Student: This site on an MmcQ/YjbR family DNA-binding protein from an Actinomycetes bacterium mixes aromatic rings with many arginines and lysines. A binder has to cover greasy surface while accommodating the positive charge beside it.

The target is: MADWDAVRKLGLAYPEVEESTTYGQPGLRVRRKLFAWMSPSEVGALCIRVDPDEKELLLESNADAYFTTPHYANYPALLVRFEHIGRDELAKRIEDAWLLRAPKRVVAEFLAEKMKHAGIEPATSGQRSEPGRLPRAAG

The starting minibinder, of 91 residues, is: SRMARRLRRAERLAREALRAYRRTGDRREFRRRMREVFDELERVEREAEEILEKIIFLPGLPTEEEKKEILRIERFLDRVIDIAEDIYDLV

The predicted pose of the binder on its target:
């Protein structure tokens, strides 16, 4: 079963990530912006930043793992039950949350480096990027 | 809101820095002025994030309008920072 230690390890592998404690709860930040944290009210649940359209899809497709509350209504975050999410799916959620919050230039450098080492079309760059296209030469 | 007013001011200061550059060609002064603009934008970003953290972590249910307003400011701030960085790199 995953836990906060797993989240910490996954997130700290990304550029510009640091762990923090805010109001007694552990969290991960990229350049000071929270993207993953332990819920203060839903004990034992992980909160992650999520695209609002993706939030609806995840809630529908895997209600055992993903849930929300009135507190998070119309907020771009999703609650996760560790006991119902696999390690690969958790890793994807953490990466997507980081992609949403990291500065555009940091994301671009990360994706370019990842493509260089993989030598293939990266699945992670499939965030064709609703939150603003990267205006660089590639885009 | 007060944050929105500060953002509009930062945008005006960036425009003024660019206009001064167009008159003088002084790249170093332009970059120095833009650094001050970025410092102000980061201060606003920190203030906005602190409000979001209170919404996330403290008991009490924020209104839907409060959530929408701060998220709107967050998105606007991110856009202004991106544009300012693009302008800075062009000069």
């Amino acid at each position: 079963m995953a836990d906060w230690d797993a989240v910490r390890k996954l997130g700290l592998a990304y550029p510009e990530v640091e762990e923090s404690t805010t109001y007694g709860q552990p969290g991960l930040r990229v350049r000071r912006k929270l993207f993953a944290w332990m819920s203060p009210s839903e004990v034992g649940a992980l909160c992650i930043r999520v695209d609002p359209d993706e939030k609806e899809l995840l809630l529908e497709s895997n209600a055992d793992a993903y849930f929300t509350t009135p507190h998070y209504a119309n907020y771009p975050a999703l609650l996760v039950r560790f006991e119902h999410i696999g390690r690969d799916e958790l890793a994807k959620r953490i990466e997507d949350a980081w992609l949403l919050r990291a500065p555009k230039r940091v994301v671009a450098e990360f994706l370019a480096e990842k493509m260089k080492h993989a030598g293939i079309e990266p699945a992670t760059s499939g965030q064709r990027s609703e939150p603003g296209r990267l205006p660089r030469a590639a885009g | 809101s007060r944050m929105a007013r500060r953002l509009r001011r930062a945008e005006r200061l960036a425009r003024e820095a660019l206009r001064a550059y167009r008159r003088t060609g002084d790249r170093r002064e332009f970059r120095r002025r833009m650094r001050e603009v970025f410092d102000e934008l980061e201060r606003v970003e920190r203030e906005a994030e602190e409000i979001l953290e209170k919404i996330i972590f403290l008991p009490g249910l924020p209104t839907e309008e409060e959530k929408k307003e701060i998220l709107r400011i967050e998105r606007f701030l991110d856009r202004v920072i991106d544009i300012a960085e693009d302008i800075y790199d062009l000069v």

Tutor: Every structure here is computed rather than measured, as is every rise, fall or tie in binding. Each variant is compared with the working design, the best one so far.

Student: Binder Ile55 hydrogen-bonds through its backbone to target His71. Is the I55E variant predicted to bind more tightly than the start?

Tutor: No, predicted binding is weaker, so Ile55 stays. Glu55 keeps the backbone bond, but the pose shifts and binder Glu49 no longer rests against target Lys33. The contacts at position 55 don't explain the shift.

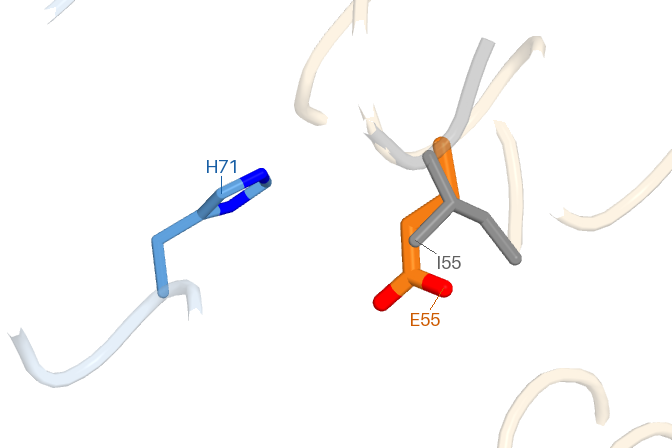
I55E beside target His71, with the old side chain gray, the new one orange and the target blue. Only one of the repeated predictions is pictured each time, with dashes for its possible hydrogen bonds; the text follows the consensus of the predictions, so the two can differ.

Student: Binder Glu85 lies against target Arg105 and forms a salt bridge with it. Is E85M a predicted gain, loss or neutral change?

Tutor: A predicted gain, and it enters the working design. Met85 still lies along Arg105 and also reaches target Pro135, while binder Ile81 meets target Leu134. The added nonpolar contact probably outweighs the lost charge pair.

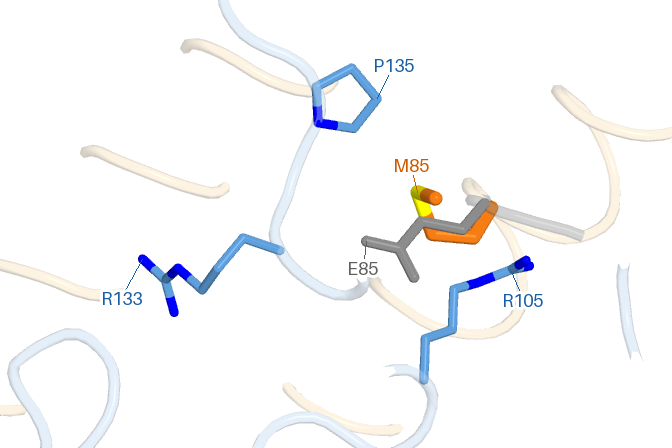
E85M with target Arg105, Arg133 and Pro135, the old binder laid onto the new pose.

Student: Binder Glu74 forms salt bridges with target Arg49 and Arg101. In which direction does E74M push predicted binding?

Tutor: Sharply downward, so it is set aside. Met74 only grazes Arg101. Binder Glu49 loses its bond to the backbone of target Leu34, and the recent contacts with target Leu134 and Pro135 disappear. The likely cost is taking an acidic partner away from those arginines.

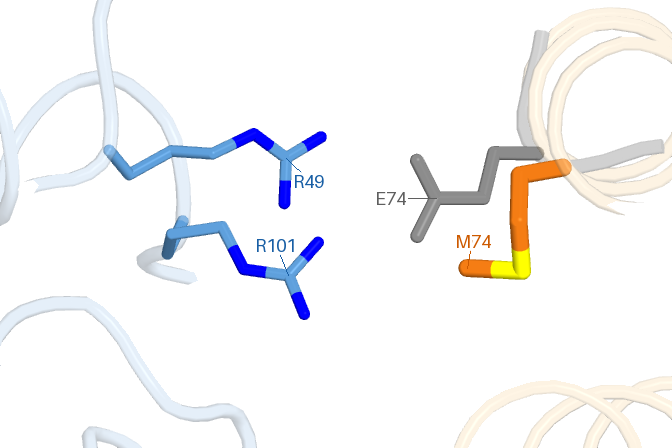
E74M with target Arg49 and Arg101.

Student: Binder Leu52 rests on target Tyr75. Should L52D bind more tightly than the working design?

Tutor: Yes, it is predicted to, and it is kept. Asp52 forms salt bridges with target Arg49 and Arg101 and a hydrogen bond to Tyr75. The binder also gains backbone bonds from Ile56 to target Tyr72 and from Gly60 to target His71, and its Leu61 meets target Pro70. A carboxylate seems to suit this spot because it can satisfy both arginine and tyrosine, as leucine cannot.

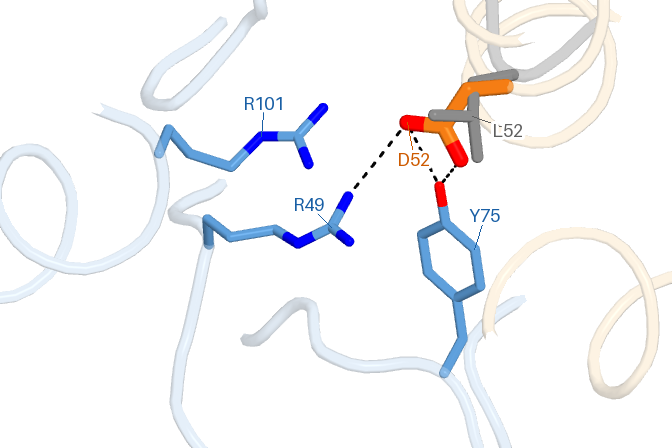
L52D with target Arg49, Tyr75 and Arg101.

Student: Binder Glu53 touches target Thr22 and pairs with Arg29. Binder Ile56 lies on target Trp37 and Tyr75, and binder Phe57 nestles among target Thr22, Tyr23, Gln25, Leu34, Trp37 and Pro40. How would you label E53T+I56Y+F57S?

Tutor: A large predicted loss, so none is kept. Thr53 holds Arg29 by a hydrogen bond in place of the salt bridge, Tyr56 adds contacts with target Leu34 and Arg49, and Ser57 reaches only Tyr23. Emptying the phenylalanine's pocket is a plausible cause, though this variant can't separate the changes.

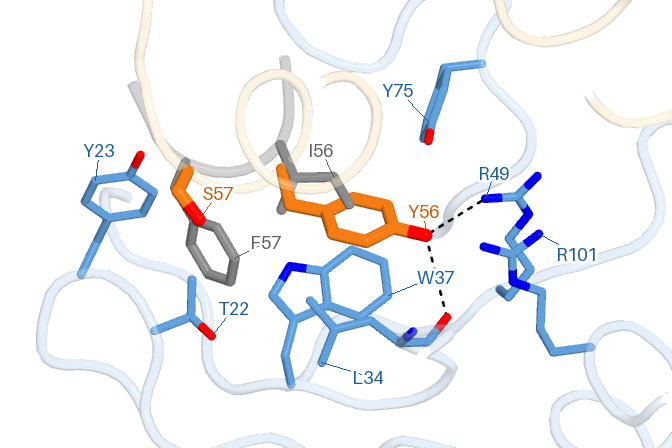
I56Y and F57S with target Thr22, Tyr23, Leu34, Trp37, Arg49 and Tyr75.

Student: Binder Phe57 fills that pocket, its neighbor Leu58 touches target Tyr23, and binder Asp82 touches target Lys104. Which way does F57Y+L58V+D82S move binding?

Tutor: Downward in the prediction, and the working design stands. Tyr57 keeps most of the pocket but misses target Gln25, Val58 still touches Tyr23, and Ser82 has no lasting partner. Salt bridges to target Arg29 and Arg32 also go. Either the added hydroxyl or the removed acid could be responsible.

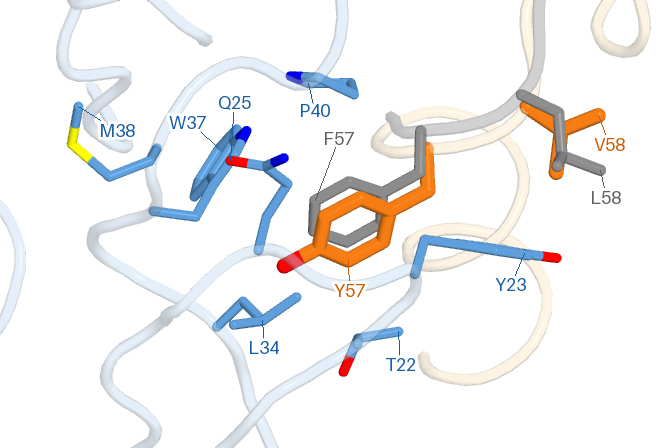
F57Y and L58V with target Thr22, Tyr23, Gln25, Leu34, Trp37 and Pro40.

Student: L58I+E74Q+Y88D alters the leucine on target Tyr23, the glutamate paired with target Arg49 and Arg101, and a tyrosine that brushes target Arg136. Does it bind more tightly?

Tutor: No, computed binding is weaker, and it is dropped. Ile58 keeps Tyr23, Gln74 only hydrogen-bonds to Arg49, and Asp88 holds nothing consistently. Binder Glu49 also lets go of target Arg29 and Leu34. Reduced charge pairing may contribute, but no single change can be blamed.

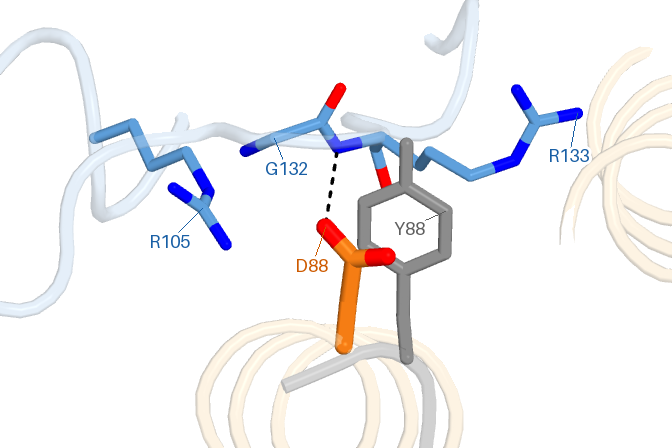
Y88D with target Arg105, Gly132 and Arg133, the old binder laid onto the new pose.

Student: Binder Ala4 and Lys68 have no regular contact with the target, while Glu74 still bridges target Arg49 and Arg101. Is A4V+K68R+E74M a gain, a loss or neutral?

Tutor: A predicted gain, and all three are carried forward. Val4 and Arg68 make no lasting target contact, Met74 merely skims the arginines, and some contacts elsewhere are lost, so the contacts don't explain the improvement. E74M alone was very costly earlier, but binder Asp52 now offers an acid to the same area, which may make Glu74 dispensable.

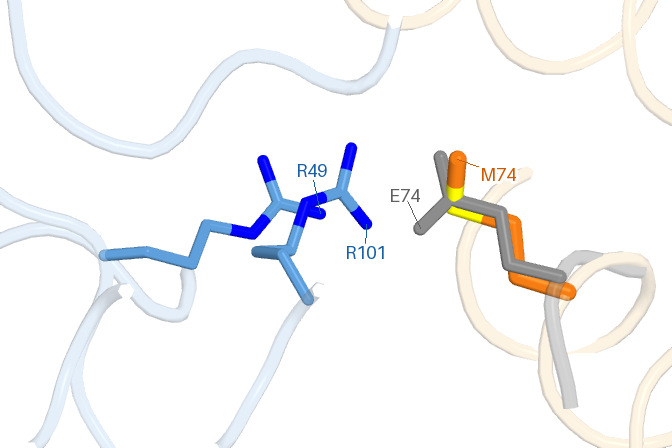
E74M with target Arg49 and Arg101.

Student: Binder Glu49 lies along target Lys33 and pairs with Arg101. Where does E49D send predicted binding?

Tutor: Downward, so Glu49 remains. Asp49 forms a salt bridge with Lys33 and gives up Arg101. The charge is the same, so the shorter side chain probably lacks the reach.

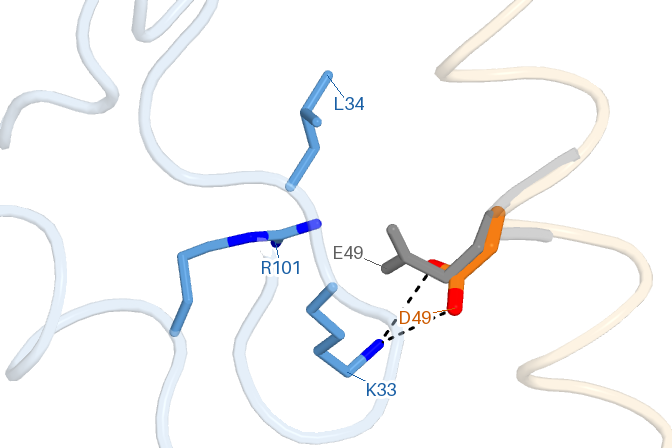
E49D with target Lys33, Leu34 and Arg101.

Student: Binder Val37 has no stable contact with the target. Does V37I tighten binding?

Tutor: No, predicted binding is essentially unchanged, and Val37 stays. Ile37 finds no partner either, so its extra carbon presumably adds nothing to the interface.

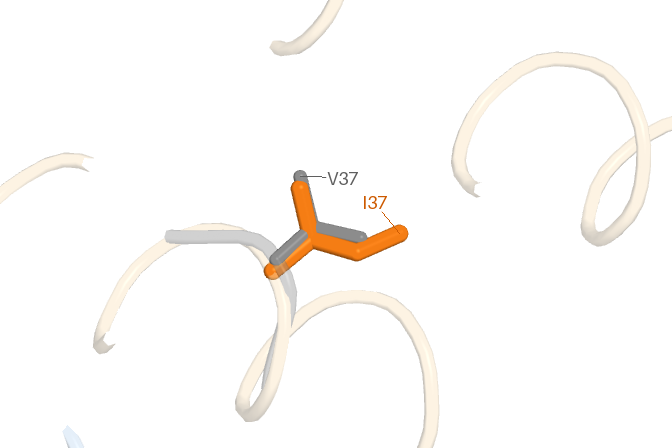
V37I, with no target residue close enough to draw.

Student: Binder Glu53 pairs with target Arg29. Binder Ile55 and Ile56 both lie on target Tyr75, with Ile56 also on target Leu34 and Trp37. What label fits E53Q+I55N+I56M?

Tutor: A large predicted loss, and it is discarded. Gln53 keeps only a hydrogen bond to Arg29, Asn55 adds one to Tyr75, and Met56 trades Leu34 for packing against target Tyr72. Binder Lys67 also loses its bond to target Pro70. The new contacts apparently can't make up for a salt bridge and the branched nonpolar side chains, though each change's share is unknown.

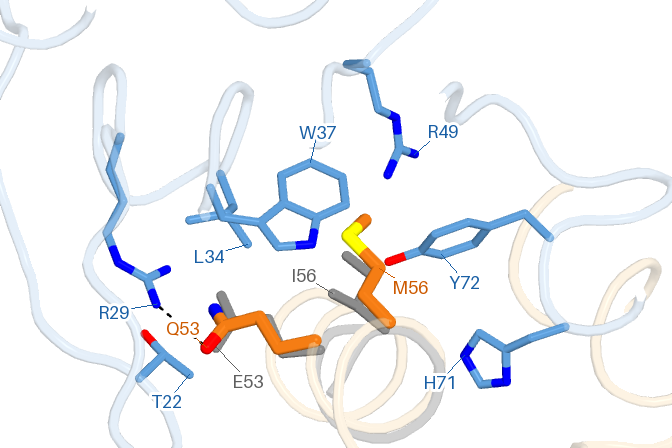
I56M and E53Q with target Thr22, Arg29, Leu34, Trp37 and Tyr72.

Student: Binder Asp89 forms a salt bridge with target Arg105. In which direction does D89L push binding?

Tutor: Nowhere much; the prediction stays about level and Asp89 is retained. Leu89 just brushes target Arg105 and Ser129. This salt bridge near the binder's end seems to be worth little.

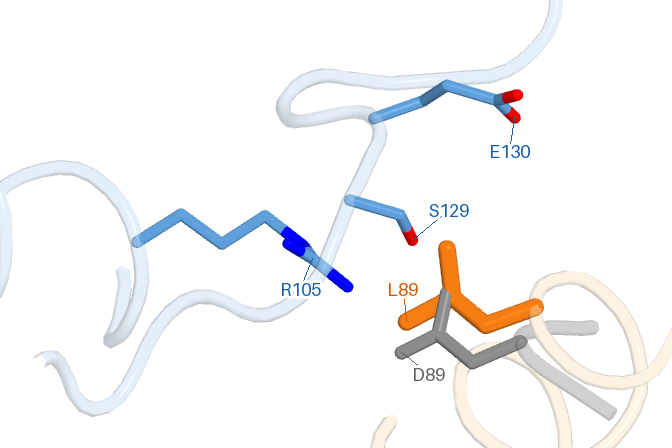
D89L with target Arg105, Ser129 and Glu130.

Student: Binder Leu77 doesn't consistently touch the target. Is L77I expected to bind more tightly?

Tutor: No, it is expected to bind about as well, and it isn't adopted. Ile77 finds no partner either. Binder Ile81 and Met85 slip off target Leu134 and Pro135, which suggests those contacts aren't essential in this design.

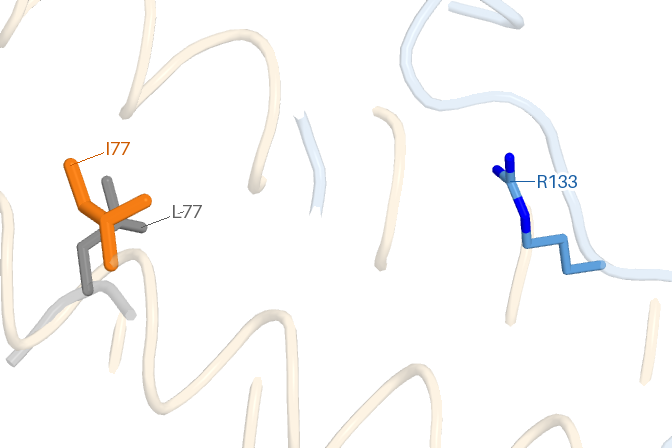
L77I with target Arg133.

Student: Binder Lys67 hydrogen-bonds to the backbone of target Pro70, His71 and Ala73, and leans on Tyr75. Gain, loss or neutral for K67W?

Tutor: A large computed loss, so Lys67 stays. Trp67 lies against target Asn74 and Tyr75, but the backbone bonds vanish, as does the bond from binder Glu64 to Asn74. Lysine's ammonium group can donate to several carbonyls at once, probably pinning this loop in a way a bulky indole cannot.

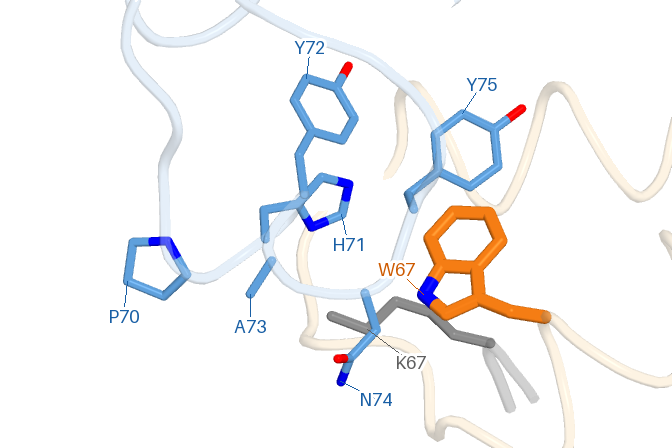
K67W with target Pro70, His71, Tyr72, Ala73, Asn74 and Tyr75.

Student: Returning to binder Leu77, with no firm target contact, which way does L77A move binding?

Tutor: Predicted binding stays put, and so does Leu77. Ala77 doesn't engage the target, though binder Asp78 picks up a salt bridge with target Lys33. Side-chain size seems to matter little here.

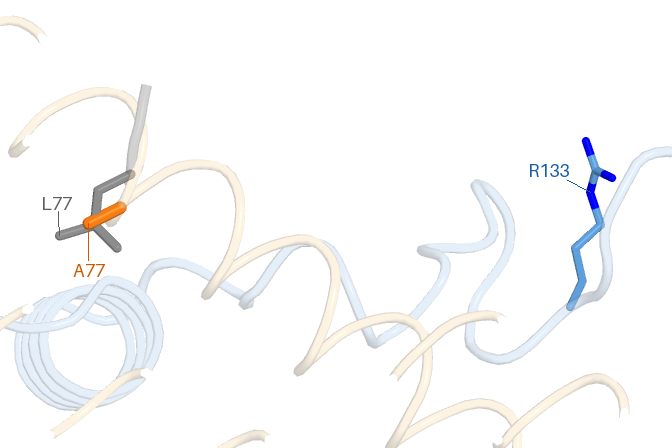
L77A with target Arg133.

Student: Binder Arg31 sits near target Arg128, another positive charge. Does R31E bind more tightly?

Tutor: No, modelled binding is much the same, and Arg31 remains. Glu31 removes the like-charge pairing but forms no lasting contact. Any repulsion was probably mild, perhaps screened by water.

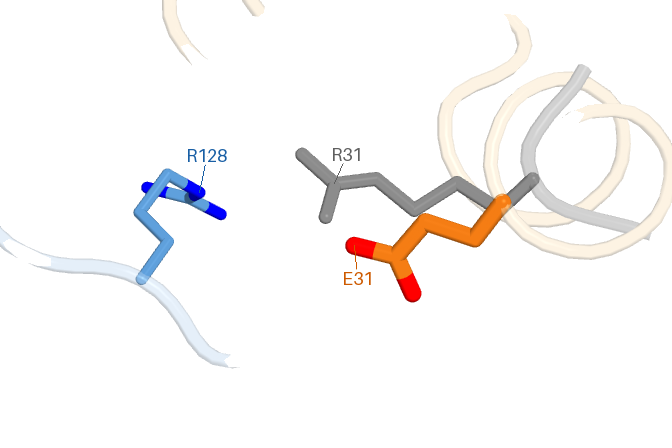
R31E with target Arg128.

Student: Binder Ile55 touches target Tyr75 and bonds through its backbone to His71. Binder Leu71 covers target Tyr75 and Pro76, and binder Met74 skims target Arg49 and Arg101. How do you label I55S+L71F+M74D?

Tutor: A large predicted loss, so none is kept. Ser55 retains only the backbone bond, Phe71 makes no stable contact, and Asp74 pairs with target Lys33 rather than the arginines. Uncovering Tyr75 is a likely contributor, but the changes aren't isolated.

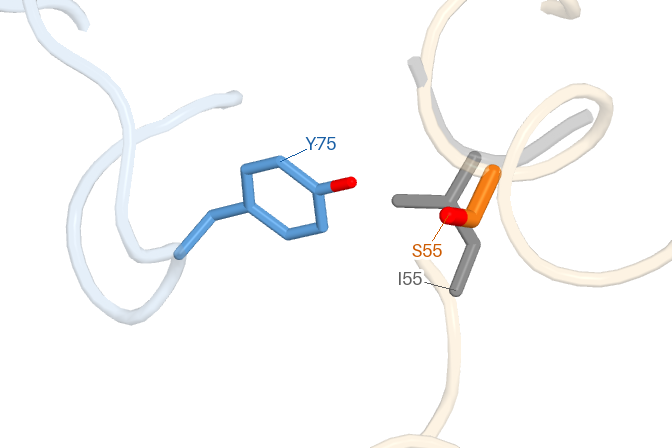
I55S with target Tyr75.

Student: Binder Phe57 still occupies the pocket around target Tyr23, Leu34 and Trp37. In which direction does F57S alone push binding?

Tutor: Downward, by prediction, so Phe57 stays. Ser57 touches only Tyr23, and fresh packing elsewhere against target Tyr72 and Tyr75 doesn't compensate. Serine is probably too small and polar to fill the pocket.

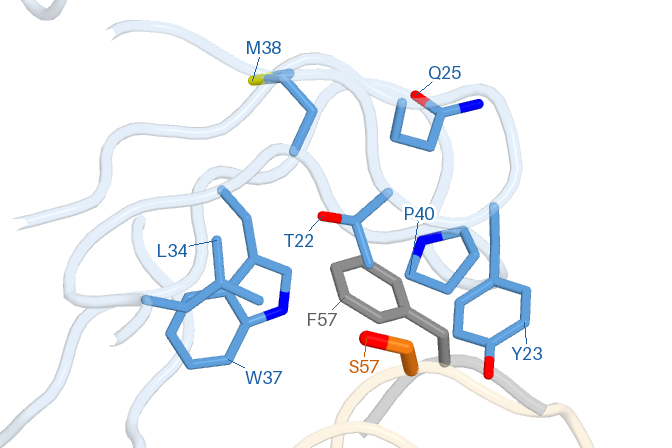
F57S with target Thr22, Tyr23, Gln25, Leu34, Trp37 and Pro40.

Student: Which design comes out best overall?

Tutor: The one carrying A4V+L52D+K68R+E74M+E85M. It is predicted to bind far better than the start, with a confidently modelled interface.

Its sequence is: SRMVRRLRRAERLAREALRAYRRTGDRREFRRRMREVFDELERVEREAEEIDEKIIFLPGLPTEEEKREILRIMRFLDRVIDIAMDIYDLV

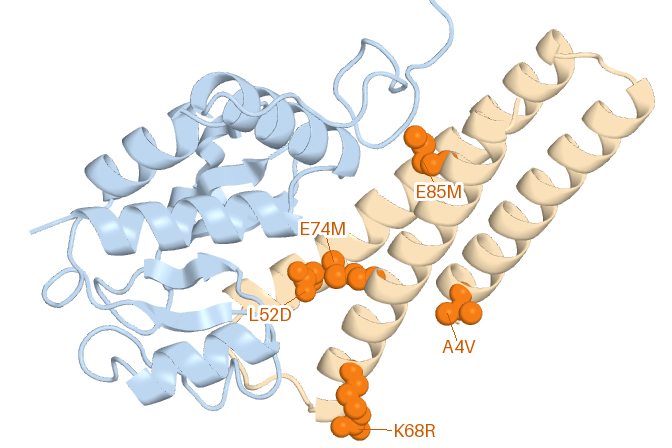
The whole final complex, with the target pale blue, the binder pale orange and the side chains that differ from the start as orange spheres.

Student: So what does this target want from a binder?

Tutor: The predictions favor a nonpolar center, with binder Phe57 in the pocket around target Tyr23, Leu34 and Trp37. Binder Ile55, Ile56 and Leu71 cover target Tyr75, though the case for them rests mostly on combined changes. Beside them, binder Lys67 ties down the backbone of the target loop around His71.

They also favor acids with the right placement and reach: binder Asp52 at target Arg49 and Tyr75, binder Glu49 at target Arg101, and possibly binder Glu53 at target Arg29. At binder position 85, methionine is favored over glutamate. The changes tried at binder positions 31, 37, 77 and 89 make little predicted difference.

On the binder, the predictions argue against shrinking Phe57, shortening Glu49, putting an acid at 55 or a bulky ring at 67, and removing the acid at 74 when no other acid serves target Arg49.